The target, a winged helix-turn-helix domain-containing protein from Gammaproteobacteria: AGRSRAVPAHQLRGRRRLTRKEYAVLAALARHLGRVVTQQQLLKDIWGPTHVEDTHYLRVVVGHLRQKLGDDPASPRFLVTEAGVGYRLRDS

The starting design, a 76-residue minibinder: MSEEEKVIEERFGVFLILLRNLLGYKDVRKEAGEALEDFLEDLQEVIDGAEVSEKIKKNYKEAVKIFNEVVKKKLQ

This is the structural model for those sequences.
């Protein structure tokens, strides 16, 4: 078995494509643009009510969103962490 | 409006918010510009694969035009 599965260059450009969870988080924040959405609300709405304490799931998704958007968490242009509370999408 | 059209309109709204935030800065980061371009390409694939109104198609074409005009300006 060789290395016959090389990825074409145009498929590598699609690596910034948002996953279902990533899109769902971004859309939820967009519906409340500029306001904090709590991590419990995001987890409940996107992962379900049994996962409201699984904040690691949300943290991973937000980290991937930041990477894909080129967003620096120390100087965010899009996604702001409100520590201990949740996240918001900047209104501009 | 069909469920497909609702999803497309929501994605389009998210794109416009991201674009507006990007344009609020003096410099456009390469990663952000590429991400929005990929977002538009993904949206085009969804629109091309669905039975959607001419209004949605027109709005998408206008968004592509604005993106190209403004992002090119910011990258110079």
């Amino acid at each position: 078995a060789g290395r016959s599965r090389a990825v074409p260059a145009h498929q590598l450009r699609g690596r910034r494509r948002l996953t279902r969870k990533e899109y769902a988080v971004l859309a939820a924040l967009a519906r409340h643009l500029g306001r904090v959405v709590t991590q419990q609300q995001l987890l409940k709405d996107i992962w379900g009510p049994t996962h409201v304490e699984d904040t690691h799931y949300l943290r991973v998704v937000v980290g991937h969103l930041r990477q894909k958007l080129g967003d620096d968490p120390a100087s965010p242009r899009f996604l702001v962490t409100e520590a201990g509370v949740g996240y918001r999408l900047r209104d501009s | 409006m069909s469920e497909e059209e609702k999803v497309i309109e929501e994605r389009f709204g998210v794109f416009l918010i991201l674009l507006r935030n990007l344009l609020g800065y003096k410099d456009v980061r390469k990663e952000a510009g590429e991400a929005l371009e990929d977002f538009l390409e993904d949206l085009q694939e969804v629109i091309d694969g669905a039975e959607v109104s001419e209004k949605i198609k027109k709005n998408y074409k206008e968004a592509v035009k604005i993106f190209n005009e403004v992002v090119k300006k910011k990258l110079q």

The site combined a nonpolar patch, including target Leu18, Leu26, Leu69, Phe78 and Leu89, with a rim bearing target Tyr23, Arg16, Arg17, Arg31 and Arg77. The binder met it with helices 1 and 2 and the loop between them. All structures and effects on binding described here were computed, and none was measured. Each variant was built from, and compared with, the best design so far, called the parent.

The first edit, p.Asn21Ala, changed a helix 1 residue that lay against target Phe78 and hydrogen-bonded to the backbone of target Arg90. It was predicted to weaken binding greatly, and no reliable bound arrangement emerged. An alanine side chain cannot hydrogen-bond, so the edit probably removed a polar anchor.

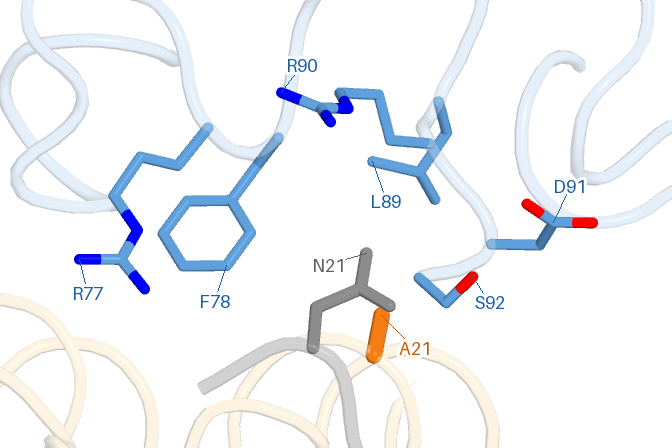
The p.Asn21Ala edit, with the old side chain in gray, the new one in orange and target residues, including Phe78 and Arg90, in blue. Throughout, dashed lines are the polar contacts of just the one model drawn; the text counts only contacts that most of the models share.

In helix 2, p.Ala32Pro replaced a small residue resting on target Phe78. Predicted binding weakened sharply, and the binder could not be placed with confidence. Proline lacks a backbone amide hydrogen and restricts the chain, so it may have distorted the helix where it met the target.

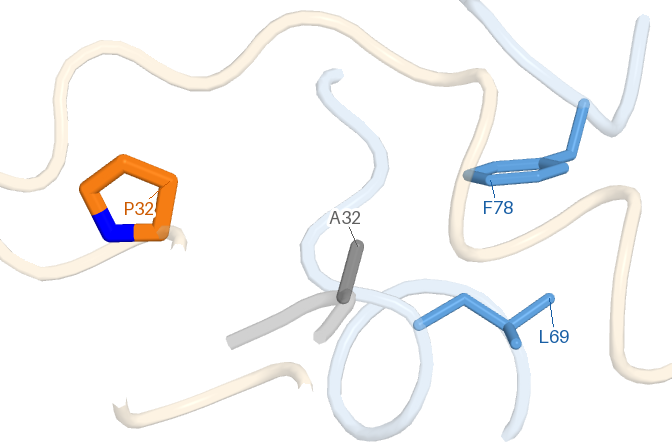
The p.Ala32Pro variant laid onto the parent's pose, beside target Leu69 and Phe78.

Binder Arg11 in helix 1 leaned on target Tyr23 and formed a backbone hydrogen bond to it. The edit p.Arg11Val was predicted to weaken binding severely, leaving the pose uncertain. Short, branched valine may have covered the ring poorly, and it is also less suited to helices.

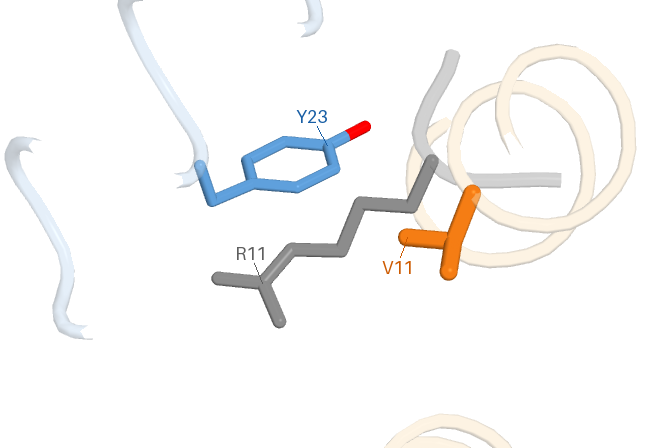
The p.Arg11Val edit beside target Tyr23.

The next variant paired p.Arg11Trp, again facing target Tyr23, with p.Leu18Ile, at a helix 1 residue touching target Leu26 and Phe78. Together they were predicted to weaken binding. Tryptophan still met target Tyr23, without the hydrogen bond, while isoleucine kept target Phe78 and exchanged Leu26 for Leu69. Binder Arg29 and Ala32 also lost their packing against the target. The fit had probably shifted, though neither edit could be blamed alone.

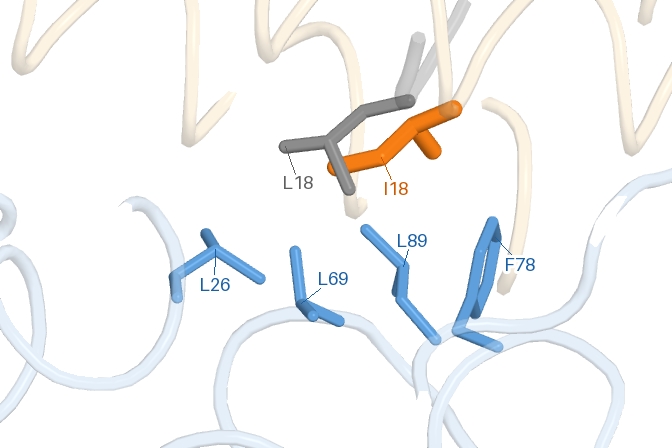
The p.Leu18Ile edit among target Leu26, Leu69, Phe78 and Leu89.

The edit p.Glu10Tyr altered a helix 1 glutamate that hydrogen-bonded to target Tyr23, touched target Ala27 and formed a salt bridge with target Arg31. A large weakening of binding was predicted, with no dependable pose. A bulky neutral ring was likely a poor substitute for a charge that complemented the arginine.

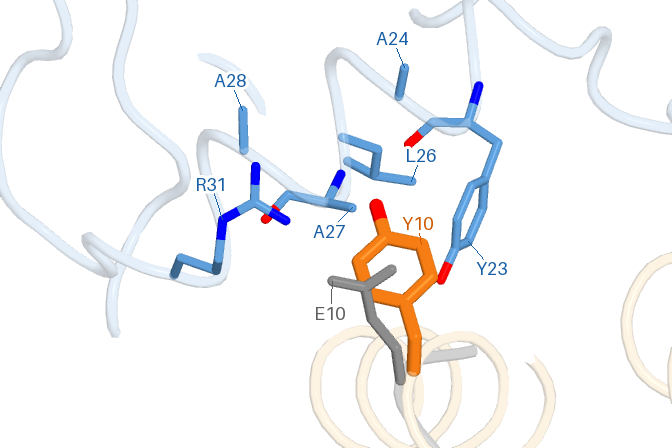
The p.Glu10Tyr variant laid onto the parent's pose, near target Tyr23, Ala27 and Arg31.

Another variant combined p.Leu23Ser, at a helix 1 position without lasting target contact, and p.Ala35Phe, at a helix 2 alanine touching target Leu69. The pair was predicted to strengthen binding, and this variant became the parent. Binder Ser23 stayed out of steady contact, whereas Phe35 reached target Leu18, Lys68 and Leu69. Binder Arg29 and Glu31 gained contacts with target Gly70, although binder Arg11 lost its hydrogen bond. The ring plausibly filled space that alanine left empty, but the two edits were not tested separately.

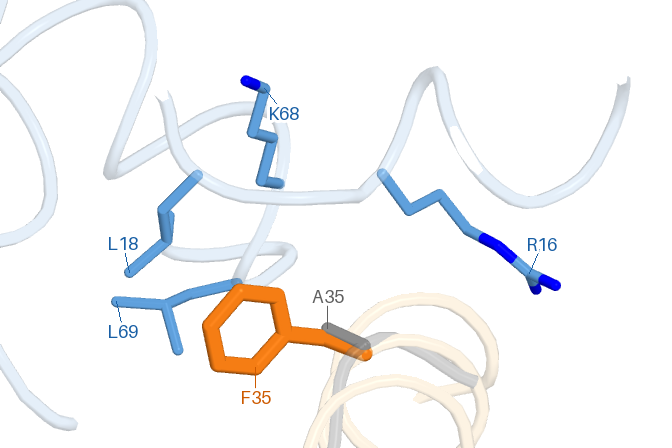
The p.Ala35Phe edit among target Arg16, Leu18, Lys68 and Leu69.

That ring, now against target Leu18, Lys68 and Leu69, was exchanged in p.Phe35Ile. Binding was predicted to weaken greatly, and the complex was not confidently modelled. Nonpolar character alone seemed insufficient, perhaps because isoleucine lacks phenylalanine's reach and flat face.

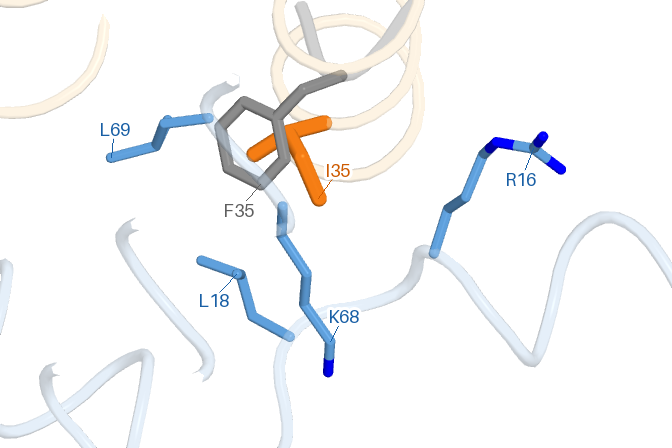
The p.Phe35Ile edit near target Leu18, Lys68 and Leu69.

In this parent, binder Leu18 contacted target Phe78. The edit p.Leu18Phe weakened predicted binding substantially, even though the new ring touched target Leu26, Leu69, Phe78 and Leu89. Nearby, binder Asn21 lost its hydrogen bond to the backbone of target Arg90 and gained one to that of Arg77. The added bulk may have displaced this anchor, a reminder that broader contact need not mean better fit.

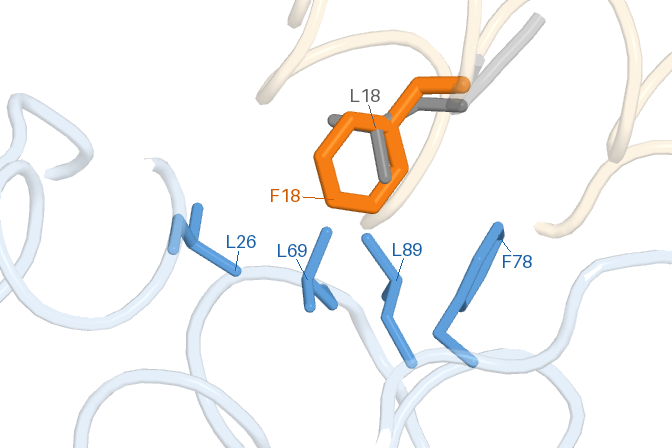
The p.Leu18Phe edit among target Leu26, Leu69, Phe78 and Leu89.

The edit p.Glu31Asp shortened a helix 2 side chain lying against target Gly70. Predicted binding was essentially unchanged, and the parent was kept. Aspartate preserved the contact, and binder Leu18 regained target Leu26. The extra length of glutamate apparently mattered little.

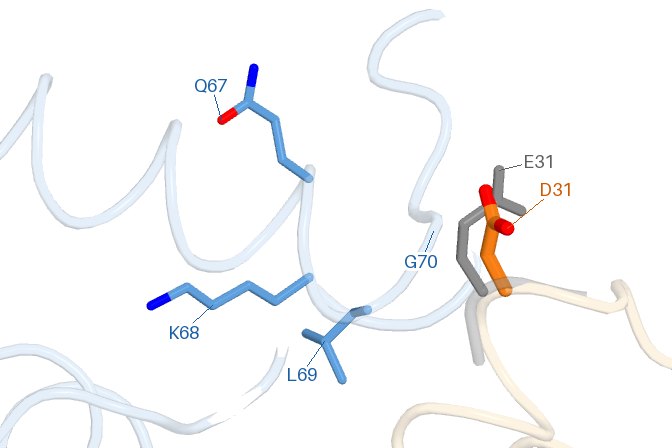
The p.Glu31Asp edit beside target residues Gln67 to Gly70.

Further along helix 2, p.Asp38Asn removed the charge from a residue touching target Arg16. This made little difference to predicted binding and was not retained. Asparagine only grazed target Arg16 and Arg17, while binder Glu41 gained a salt bridge with the latter, possibly offsetting the loss.

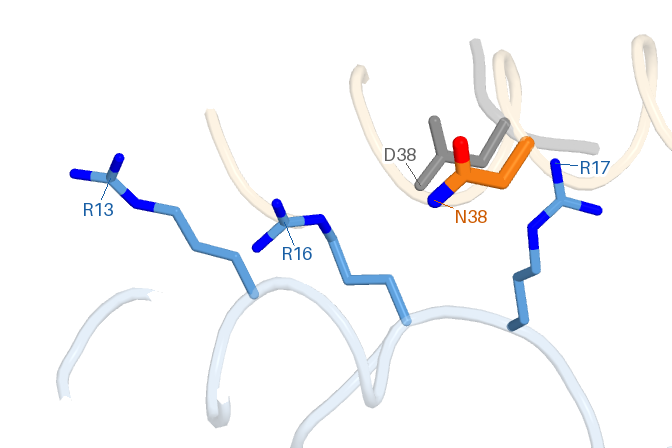
The p.Asp38Asn edit near target Arg13, Arg16 and Arg17.

Binder Glu34, also in helix 2, formed a salt bridge with target Arg16. With p.Glu34Asp, binding was predicted to stay about level, so the parent stood. Aspartate kept the bridge and also lay against the arginine, suggesting that either acid could reach it.

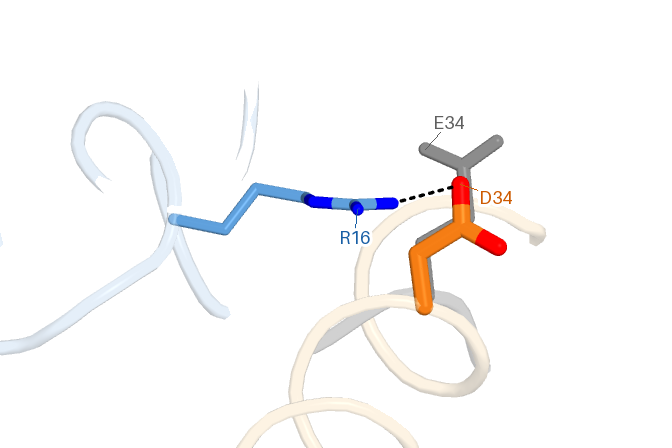
The p.Glu34Asp edit beside target Arg16.

The edit p.Phe35Tyr added a hydroxyl to the ring seated against target Leu18, Lys68 and Leu69. Predicted binding weakened drastically, and no trustworthy pose was found. The hydroxyl may have been crowded or buried without a partner. Taken with the isoleucine result, this suggested a site selective for both shape and polarity.

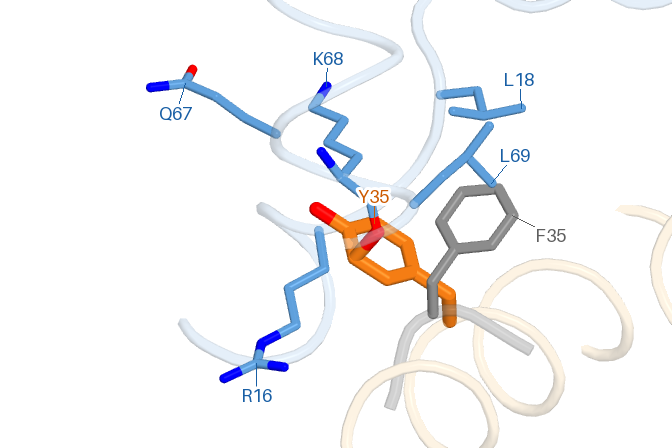
The p.Phe35Tyr edit near target Leu18, Lys68 and Leu69.

Binder Asn21 by now touched target Phe78 and Ser92 and hydrogen-bonded to the backbones of target Arg90 and Ser92. The edit p.Asn21Glu was predicted to weaken binding greatly, with the binder's placement left in doubt. Glutamate is longer and charged, and its side chain, like alanine's, normally donates no hydrogen bond. Both results pointed to a need for the amide.

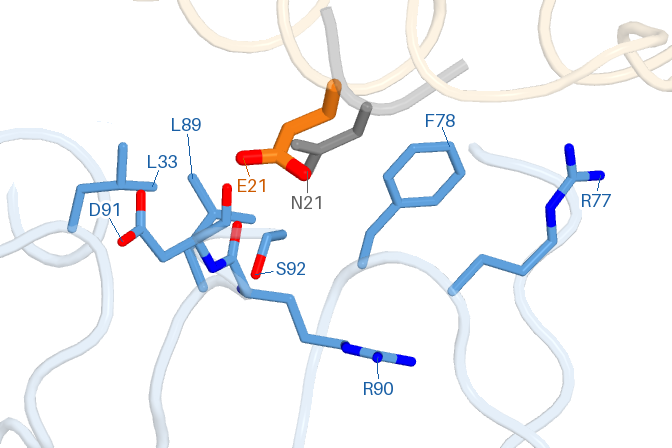
The p.Asn21Glu edit near target Phe78, Arg90, Asp91 and Ser92.

In helix 2, p.Asp42Glu lengthened an acid that formed a salt bridge with target Arg17. It was predicted to strengthen binding and was carried forward. The glutamate itself only brushed that arginine, so its own contacts did not explain the gain. Binder Asp38 newly met target Gly14 and Arg17, and binder Phe39 met target Tyr23, suggesting that the helix had settled differently.

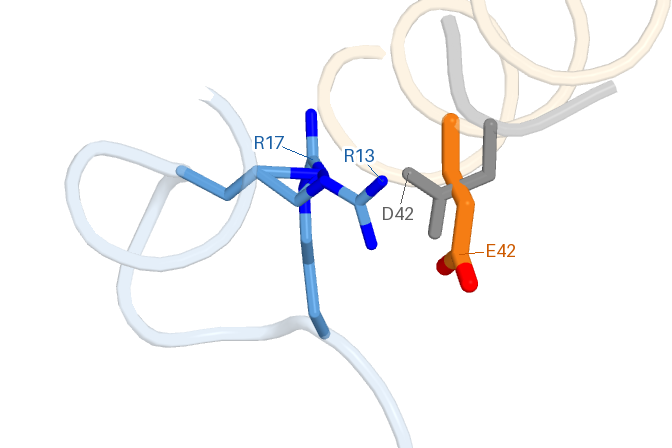
The p.Asp42Glu edit near target Arg13 and Arg17.

Next, p.Arg20Lys changed the helix 1 salt-bridge partner of target Asp91, while p.Tyr25Met changed a loop residue resting on target Arg77. The combination was predicted to weaken binding. Lysine kept the bridge and touched target Ser92, and methionine reached target Arg77 and Phe78. Amid other shifts, binder Leu22, Asp38 and Phe39 lost their packing against target Phe78, Arg17 and Tyr23, respectively. Those losses may have outweighed the gains, but could not be assigned to either edit.

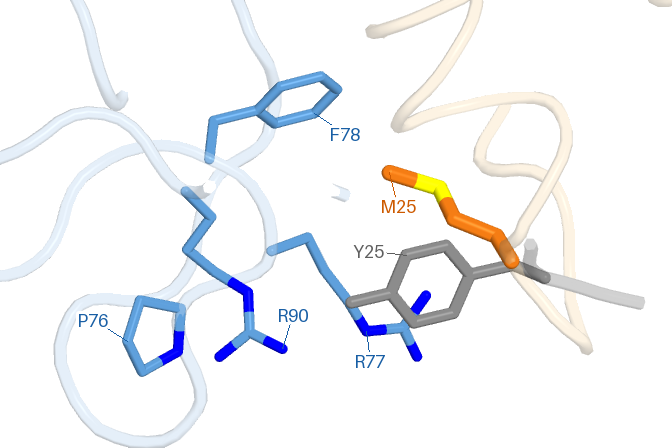
The p.Tyr25Met edit near target Pro76, Arg77, Phe78 and Arg90.

The edit p.Ala63Tyr enlarged a helix 3 residue that had no persistent contact with the target. Binding was predicted to strengthen, making this variant the parent. Tyrosine also stayed clear of the target, but binder Ala32 gained a backbone-to-backbone hydrogen bond with target Leu69, and binder Asp38 bonded to the backbone of target Gly14. The effect was presumably indirect, perhaps through packing within the binder.

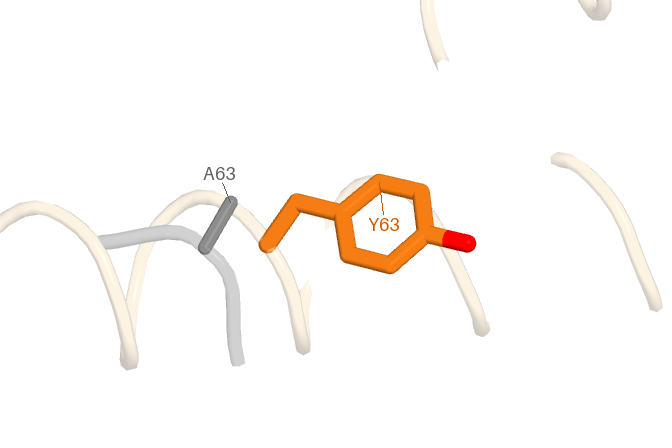
The p.Ala63Tyr edit, with no target residue close enough to be drawn.

Binder Arg29, in the loop, hydrogen-bonded to the backbone of target Gly70 and lay against the like-charged target Arg77, while binder Glu34 paired with target Arg16. A variant carrying p.Arg29Met and p.Glu34Arg was predicted to weaken binding severely. Methionine touched target Arg77 and Phe78 but lost the hydrogen bond, the new arginine sat near target Arg16, and helix 1 contacts shifted. Turning attraction into repulsion was a plausible cause, though the loop edit could also have contributed.

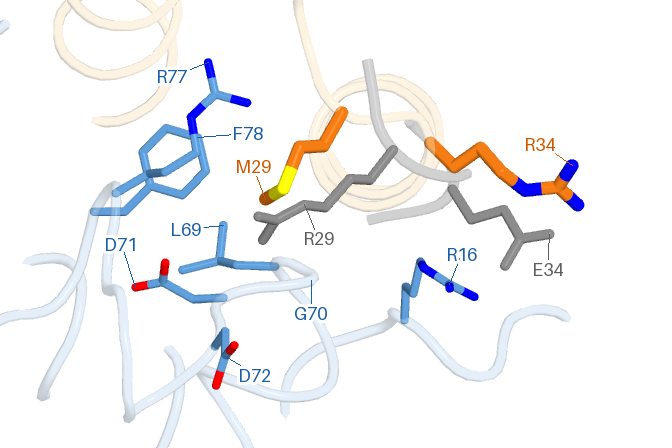
The p.Arg29Met and p.Glu34Arg edits near target Arg16, Gly70, Arg77 and Phe78.

The edit p.Tyr25Pro replaced the loop tyrosine lying against target Arg77. The prediction was for much weaker binding. Proline scarcely reached the arginine, binder Asp27 lost its salt bridge and backbone hydrogen bond to it, and binder Leu22 parted from target Phe78. Proline's rigidity probably reshaped the loop, spreading the damage to its neighbours.

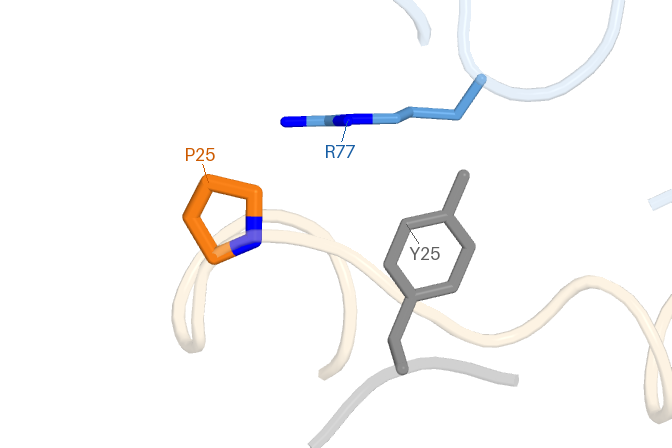
The p.Tyr25Pro edit beside target Arg77, with the parent laid onto the variant's pose.

At the end of helix 1, p.Gly24Lys added a side chain where there had been no regular target contact. Predicted binding hardly moved, and the edit was not kept. Lysine touched target Ser92 and hydrogen-bonded to its backbone, but approached the like-charged target Arg90, while binder Arg29 lost its bond to target Gly70. These effects may have cancelled.

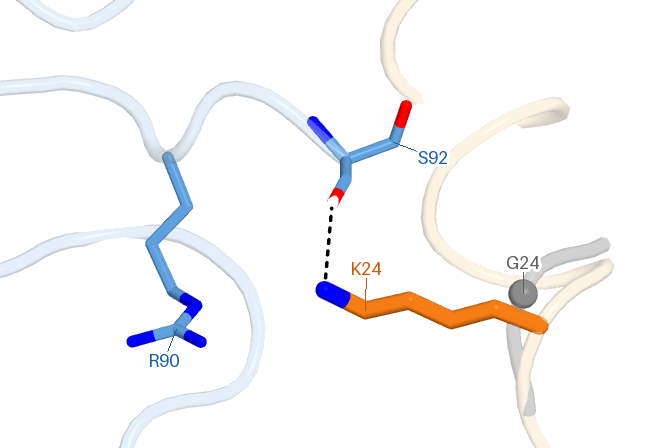
The p.Gly24Lys edit near target Arg90 and Ser92.

The best design overall: MSEEEKVIEERFGVFLILLRNLSGYKDVRKEAGEFLEDFLEELQEVIDGAEVSEKIKKNYKEYVKIFNEVVKKKLQ

It carried p.Leu23Ser, p.Ala35Phe, p.Asp42Glu and p.Ala63Tyr. Together these were predicted to strengthen binding greatly over the starting design, and the interface was modelled with confidence.

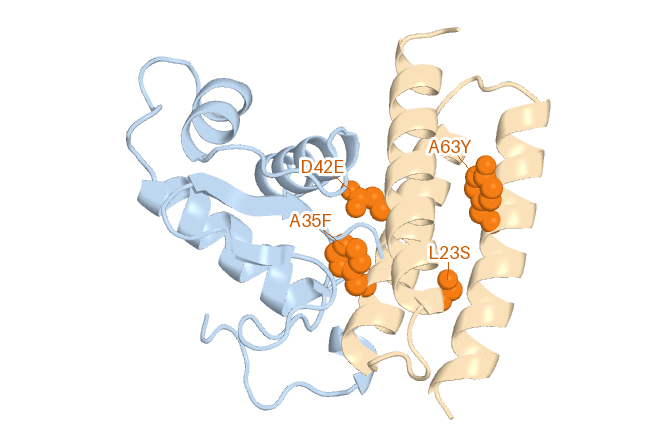
The final complex, with the target in pale blue, the binder in pale orange and side chains that differ from the start as orange spheres.

For this target, the predictions favored a closely fitted nonpolar centre. Binder Val14 and Ile17 covered the surface around target Leu26, Ala30 and Leu89, and binder Leu18, Leu22 and Ala32 gathered around target Phe78. At binder position 35, facing target Leu18 and Leu69, phenylalanine fared far better than isoleucine or tyrosine. At binder position 21, they favored asparagine, whose amide could bond to the target's backbone.

Around the rim, the favored design set acids against target arginines: binder Glu10 with Arg31, Asp27 with Arg77, Glu34 with Arg16, and Glu41 and Glu45 with Arg17. It also kept binder Arg11 against target Tyr23 and binder Tyr25 against target Arg77. Either acid served at binder positions 31 and 34, while glutamate at 42 and tyrosine at 63 appeared to help indirectly. The predictions argued against proline at binder positions 25 and 32, an aromatic ring at 10 or 18, valine at 11 and, less certainly, a positive charge facing target Arg16.